Researcher: The target is an IS200-like transposase domain protein from Bacillaceae.

Its sequence is: MARKLRPWYPGAIYHITARGNRRAPIFLGTHDYLRYLKILEDVRETYPFILHSYCLMTNHLHLQLETSEHHIQEIMKTIHSRYAKYLNLRLEVDGHVFQGRYGAKLILADEYFLEVSRYIHRNPLEANMVKNPADYPWSSYSSYVHQSKNPHIDQTKTLSYFSEPAHIKYREFVEEEVEAN

The starting design, a 66-residue minibinder, is: DKARFRRMVRRLFEAAFQAPDEDEKFEAGRRASEIVEATADGDPRESVEAVEEMIERLEEEWERRR

Here is the predicted structure of the unmutated complex.
Amino acid sequence: MARKLRPWYPGAIYHITARGNRRAPIFLGTHDYLRYLKILEDVRETYPFILHSYCLMTNHLHLQLETSEHHIQEIMKTIHSRYAKYLNLRLEVDGHVFQGRYGAKLILADEYFLEVSRYIHRNPLEANMVKNPADYPWSSYSSYVHQSKNPHIDQTKTLSYFSEPAHIKYREFVEEEVEAN
Amino acid sequence: DKARFRRMVRRLFEAAFQAPDEDEKFEAGRRASEIVEATADGDPRESVEAVEEMIERLEEEWERRR
Repeated sequence: MARKLRPWYPGAIYHITARGNRRAPIFLGTHDYLRYLKILEDVRETYPFILHSYCLMTNHLHLQLETSEHHIQEIMKTIHSRYAKYLNLRLEVDGHVFQGRYGAKLILADEYFLEVSRYIHRNPLEANMVKNPADYPWSSYSSYVHQSKNPHIDQTKTLSYFSEPAHIKYREFVEEEVEAN
Repeated sequence: DKARFRRMVRRLFEAAFQAPDEDEKFEAGRRASEIVEATADGDPRESVEAVEEMIERLEEEWERRR
């Protein structure tokens, strides 16, 4: 149950979720992941936003997305309608690719921001798709770990929570399984 | 109380990952985010207690289903 009265505002940061209809895959091959990422970039040119993290699983996805001047609904509706059109055309079918509307939950606290980042990046490990989260190609995590260029994300806010070397400390934060003392 | 909030959020997402299959993991993660969002809006003390109770219920449910 969502609190329907919490409005969007410029600068709002969200944990975005979506999944395939009837648990079906939304990404069937490499081209599908790349097309989703391309659509993110195309939409960002029209409706600027910042992406802090993402993970594109086979039948669902997570985004950590910060809005600016455009409503989250406008951004996400445009992204998912274009992707659904692409996938339906590619598969020569009609119908809904996604089960219902995307989920969007506000990230209001710094501690929640970091914990969402960790959660998003651990999805492939916890799903037993990889033994190391950095080995999953369709999340932003490897870019954080290797400090590699990734045009889809901005690492600044996430890494700002850590002293240097920030990327090593972030990796330890994400990969640590020991409970806090 | 920022440390307590962080630990609560961590425990909630960890509980979500313990779900027995991927669809339940996804749903538990969505519910975790929903609860954390609601906690930021509500009375912090009552919200923390409600979240802790939910974590315990989820952990017990998944233990039974193993």

Where does the binder sit?

Modeller: Its two helices cover target strands bearing Thr17, His60 and Lys105, the loop around Leu108, and a helical stretch from Glu111 to Ala127. Every structure and effect on binding here is computed, not measured, and reflects how a structure prediction model judges the interface. Each variant is compared with the best design so far, the template.

Researcher: What does V36Y do in the binder's second helix?

Modeller: Predicted affinity is lower. Val36 rests against the target's Tyr112. Tyrosine keeps that contact and adds a hydrogen bond to the backbone of target Ala109, so the contacts don't explain the loss.

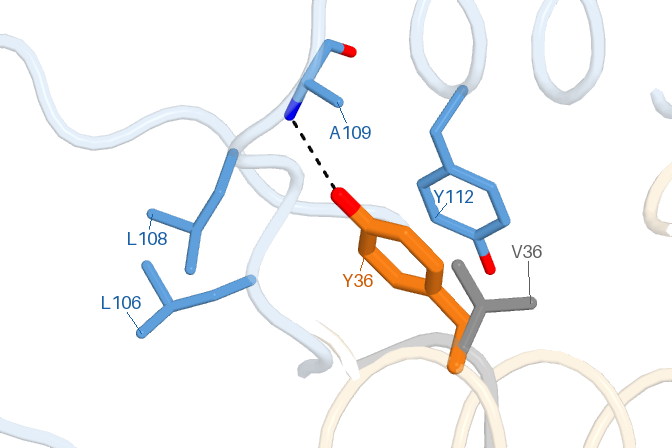
V36Y, with the old side chain gray, the new one orange, and target Leu106, Leu108, Ala109 and Tyr112 blue. Here and below, any dashes link polar atoms that lie close in one sampled model; the text goes by what most predictions agree on, which may be fewer bonds.

Researcher: And F17D, in the first helix?

Modeller: The modelled interface deteriorates. Phe17 lies against target Tyr119, Arg122, Asn123 and Glu126, whereas aspartate reaches only Glu126. Lost packing and repulsion between the acids probably both contribute.

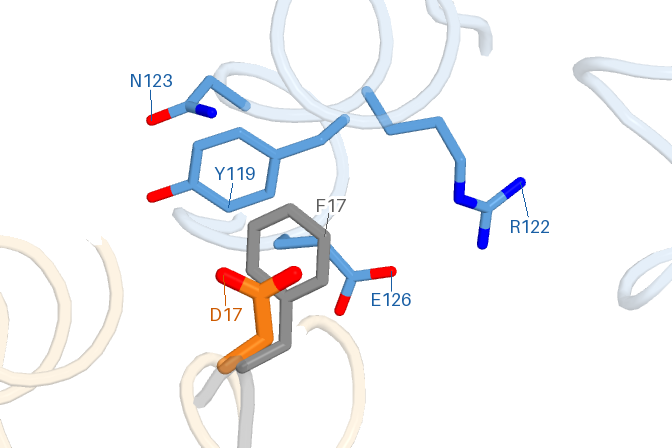
F17D beside target Tyr119, Arg122, Asn123 and Glu126.

Researcher: What about D41L, in the second helix?

Modeller: It is expected to enhance affinity, and joins the template. Asp41 forms a salt bridge with the target's Arg6; leucine instead meets target Leu108. A nonpolar partner for that leucine seems worth more than the charge pair.

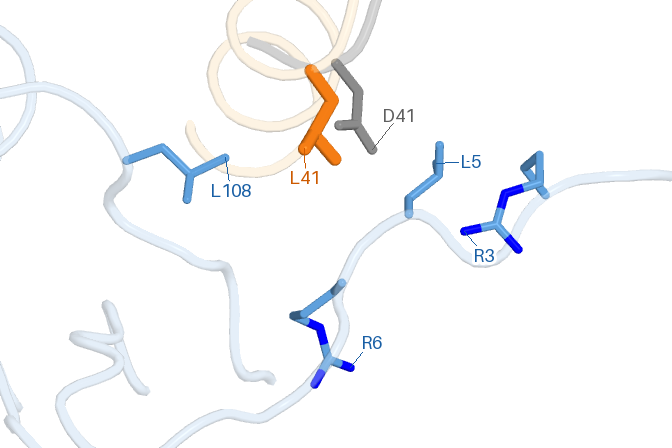
D41L with target Arg3, Leu5, Arg6 and Leu108.

Researcher: How does F26Y fare in the same helix?

Modeller: Predicted affinity is about the same, so phenylalanine stays. Both rings contact target Thr17, Ala18, Arg19 and His60. Tyrosine hydrogen-bonds to the Ala18 backbone but loses target His62, while binder Arg30 leaves Thr17. These changes may cancel.

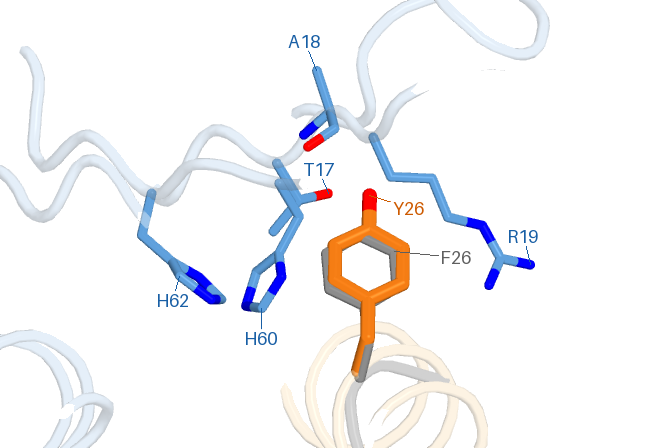
F26Y among target Thr17, Ala18, Arg19, His60 and His62.

Researcher: And E37Y, further along?

Modeller: This variant is expected to be a weaker binder. In the template, Glu37 pairs with target Arg6, touches Lys105 and Leu106, and hydrogen-bonds to the Leu106 backbone. Tyrosine lies against target Leu106 and Leu108, which apparently cannot make up for those polar links.

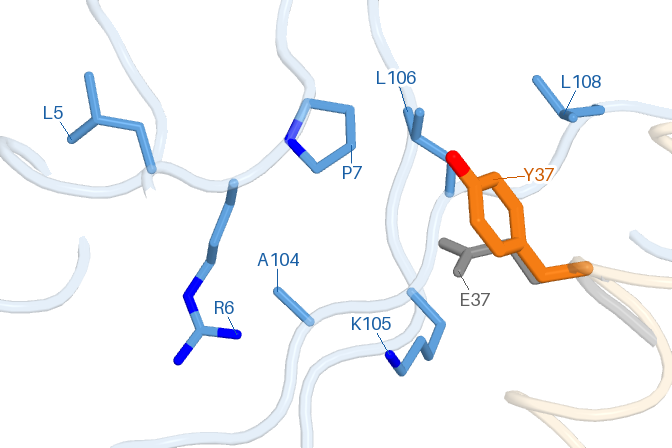
E37Y near target Arg6, Lys105, Leu106 and Leu108.

Researcher: What happens with E22D, early in the second helix?

Modeller: It is level with the template by the score. Glu22 leans on target Ala127, which the shorter aspartate only grazes. Binder Lys25 also loses its hydrogen bond to the target's Glu126 backbone, at no evident cost.

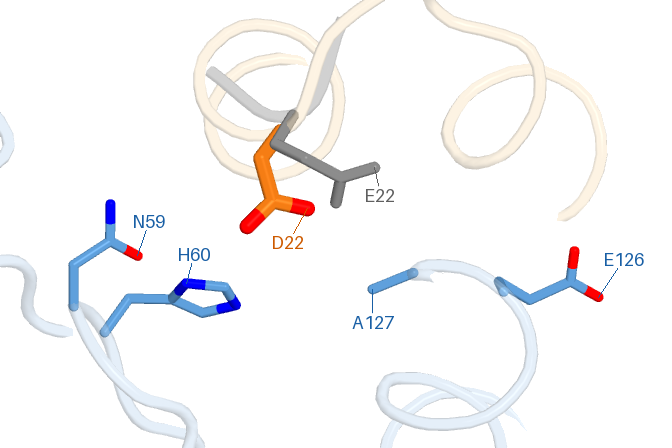
E22D with target Asn59, His60, Glu126 and Ala127.

Researcher: And A40Q, near that helix's other end?

Modeller: The modelled interface improves, and Gln40 is carried forward. Alanine touches only target Leu108. Glutamine keeps that contact, reaches Tyr112 and hydrogen-bonds to the backbone at Leu106, Leu108 and Ala109. Its amide can both donate and accept hydrogen bonds, which probably suits this stretch of backbone. Elsewhere, binder Phe5 and Val9 gain contacts, while Phe13, Arg30 and Ser33 lose some.

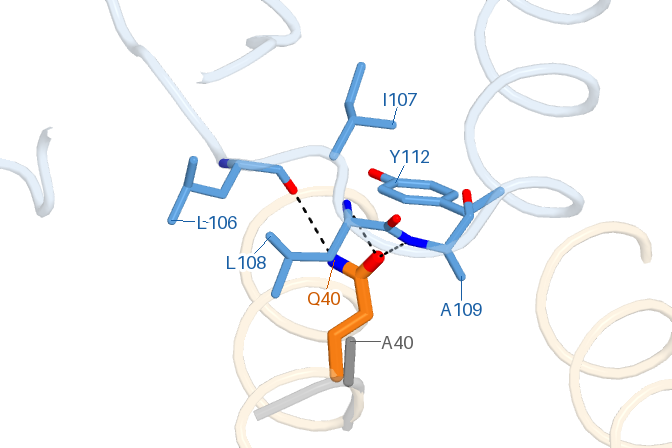
A40Q alongside target Leu106, Ile107, Leu108, Ala109 and Tyr112.

Researcher: What does F17R do in the first helix?

Modeller: Predicted affinity hardly moves, and Phe17 stays. Arginine loses target Arg122 but retains Tyr119, Asn123 and Glu126, adding a hydrogen bond to the Tyr119 backbone. Binder Arg30 also gains hydrogen bonds to target Thr17. Given the aspartate result, position 17 seems to need reach without negative charge, not necessarily a ring.

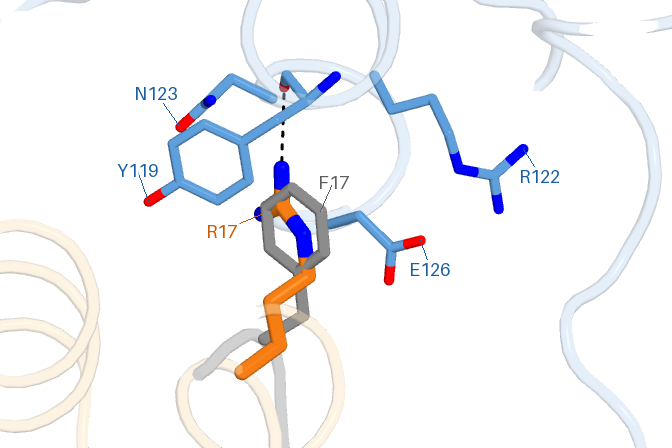
F17R beside target Tyr119, Arg122, Asn123 and Glu126.

Researcher: How about F26T, in the second helix?

Modeller: It is far inferior by the score. Phenylalanine spans target Thr17, Ala18, Arg19, His60 and His62; threonine reaches only His60. Since tyrosine is tolerated, a broad ring covering these strands appears to be what matters.

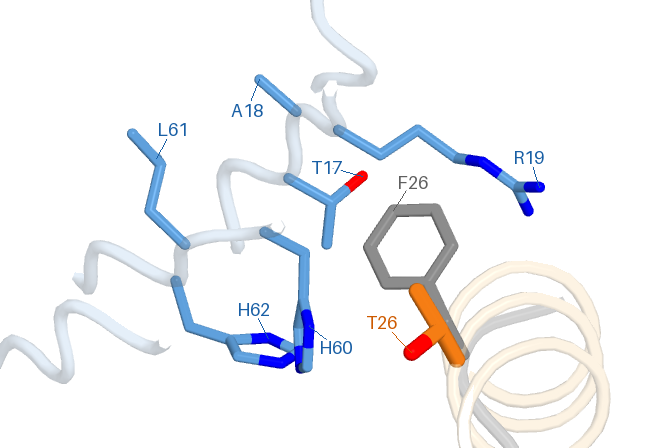
F26T among target Thr17, Ala18, Arg19, His60 and His62.

Researcher: And E22Q, back at that helix's start?

Modeller: The modelled interface is no better or worse. Glutamine sits against target Ala127 as glutamate does, suggesting the charge is dispensable. The template keeps Glu22.

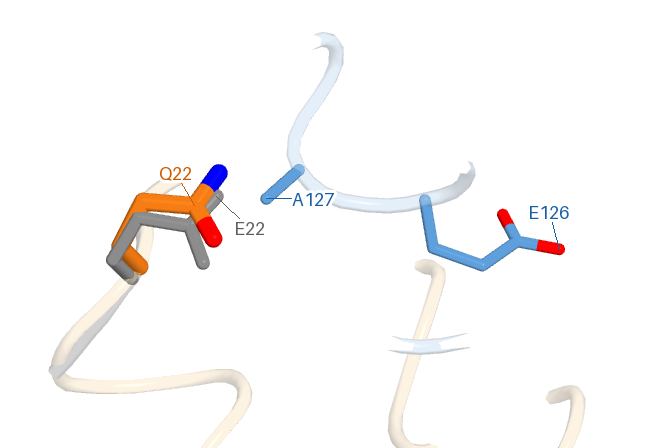
E22Q next to target Glu126 and Ala127.

Researcher: What about the neighbouring replacement, D23E?

Modeller: Expected affinity is similar, so Asp23 remains. Aspartate forms salt bridges with target Arg19 and Arg23, while the longer glutamate holds only Arg23. The link from here to Arg19 seems expendable.

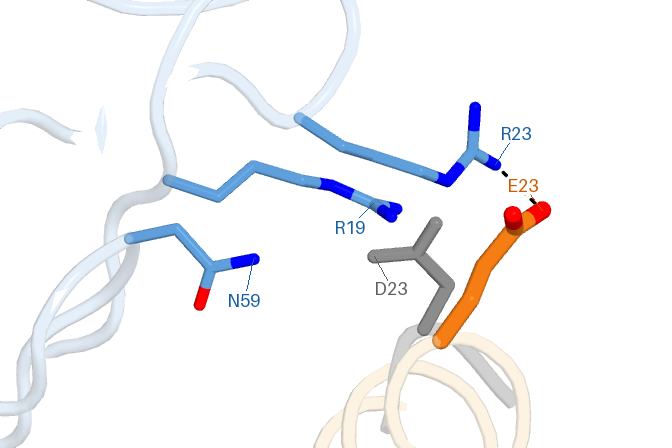
D23E with target Arg19, Arg23 and Asn59.

Researcher: How does F13I fare in the first helix?

Modeller: By the score, it roughly ties with the template, which stands. Phe13 contacts target Tyr112 and Tyr119; isoleucine contacts Glu115 and Tyr119. A branched hydrophobic side chain can apparently stand in for this ring.

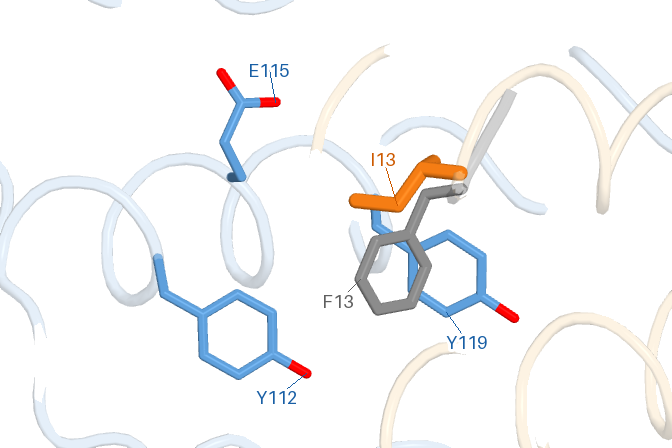
F13I near target Tyr112, Glu115 and Tyr119.

Researcher: And E46Y, in a loop after the second helix?

Modeller: Predicted affinity is higher, so Tyr46 enters the template. Neither residue makes a lasting contact with the target, and binder Asp23 loses its salt bridge to target Arg19. The contacts leave this gain unexplained.

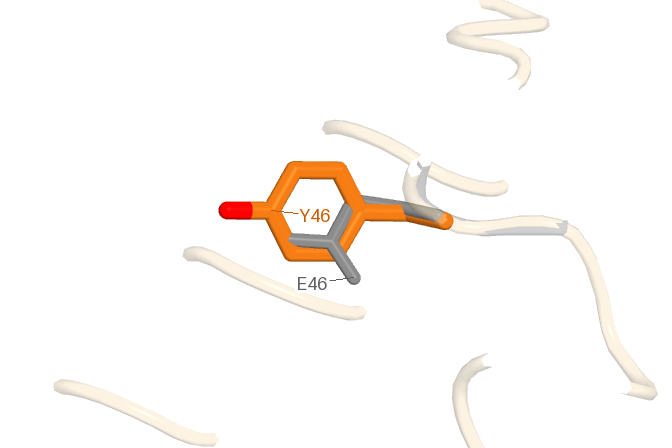
E46Y, with no target residue near enough to be drawn.

Researcher: What does F13Y do, back in the first helix?

Modeller: It is expected to leave affinity about unchanged, and Phe13 stays. Tyrosine preserves the packing with target Tyr112 and Tyr119, adds Val116 and hydrogen-bonds to Tyr112. The bridge from binder Asp23 to target Arg19 also returns, so extra contacts need not bring a predicted benefit.

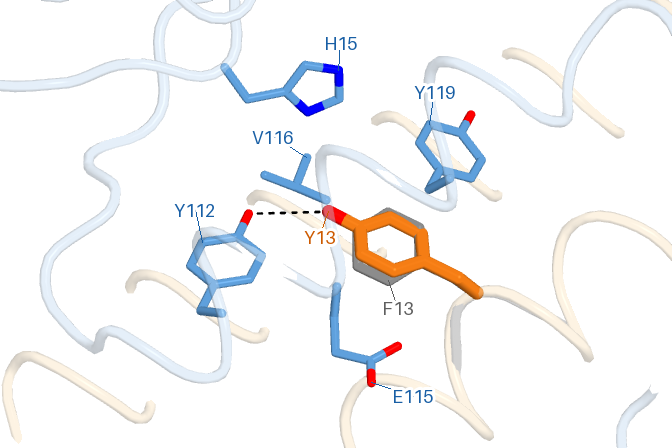
F13Y among target His15, Tyr112, Glu115, Val116 and Tyr119.

Researcher: And R6P, earlier in that helix?

Modeller: The variant is comparable by the score and is not carried forward. The binder's Arg6 touches target Glu111 and forms a salt bridge with Glu115. Proline keeps only Glu111, which binder Lys2 no longer touches. Proline often disrupts helices, but may be tolerated this near the chain's start.

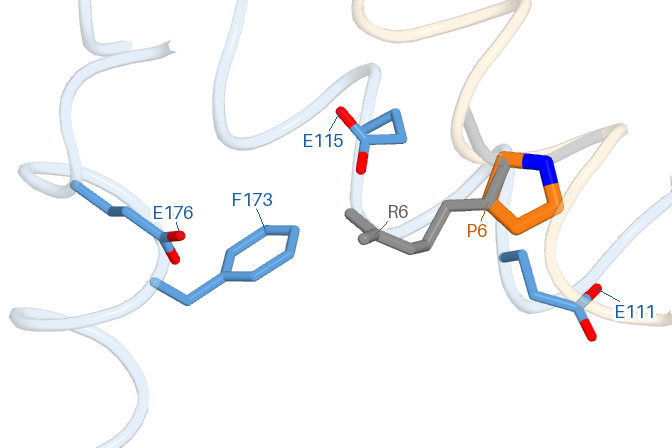
R6P with target Glu111, Glu115, Phe173 and Glu176.

Researcher: What about E14R, in the same helix?

Modeller: Predicted affinity holds steady, and Glu14 remains. Glutamate pairs with target Arg118 and touches Val178, but lies near the like-charged Glu126. Arginine merely brushes target Glu179. Losing an attraction and a repulsion together may balance out.

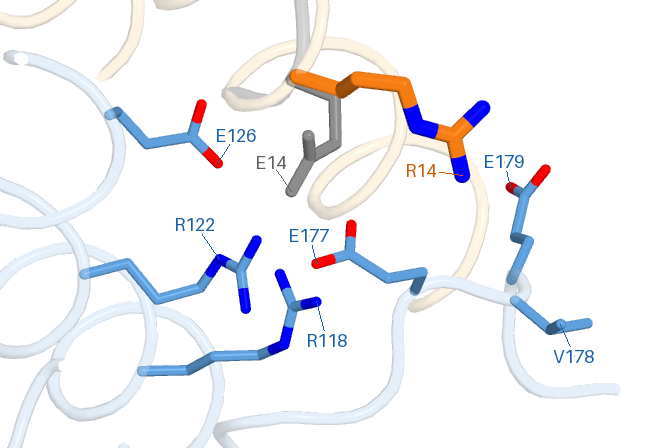
E14R near target Arg118, Glu126, Val178 and Glu179.

Researcher: Which design is best overall?

Modeller: The one carrying A40Q, D41L and E46Y. It is far superior to the start by the score, and its interface is predicted with confidence.

Its sequence is: DKARFRRMVRRLFEAAFQAPDEDEKFEAGRRASEIVEATQLGDPRYSVEAVEEMIERLEEEWERRR

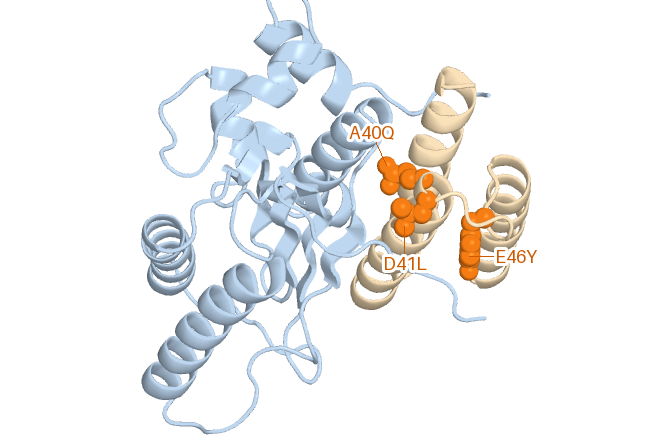
The whole final complex, with the target pale blue, the binder pale orange and the side chains that differ from the start as orange spheres.

Researcher: What does this target want from a binder?

Modeller: The predictions favor an aromatic ring at binder position 26, across the target strands around Thr17 and His60, and a long side chain, phenylalanine or arginine, at 17 against target Tyr119. Around the target's Leu106 to Ala109, they favor glutamate at 37 and glutamine at 40, both hydrogen-bonding to backbone, with valine at 36. Leucine is preferred to aspartate at 41, although its contact with target Leu108 does not persist in the final model. Tyrosine is preferred to glutamate at 46 for no visible reason.

Binder position 13 accepts phenylalanine, isoleucine or tyrosine, and positions 6, 14, 22 and 23 tolerate the individual replacements tried. The predictions argue against tyrosine at 36 or 37, a short acid at 17 and, most strongly, a small side chain such as threonine at 26.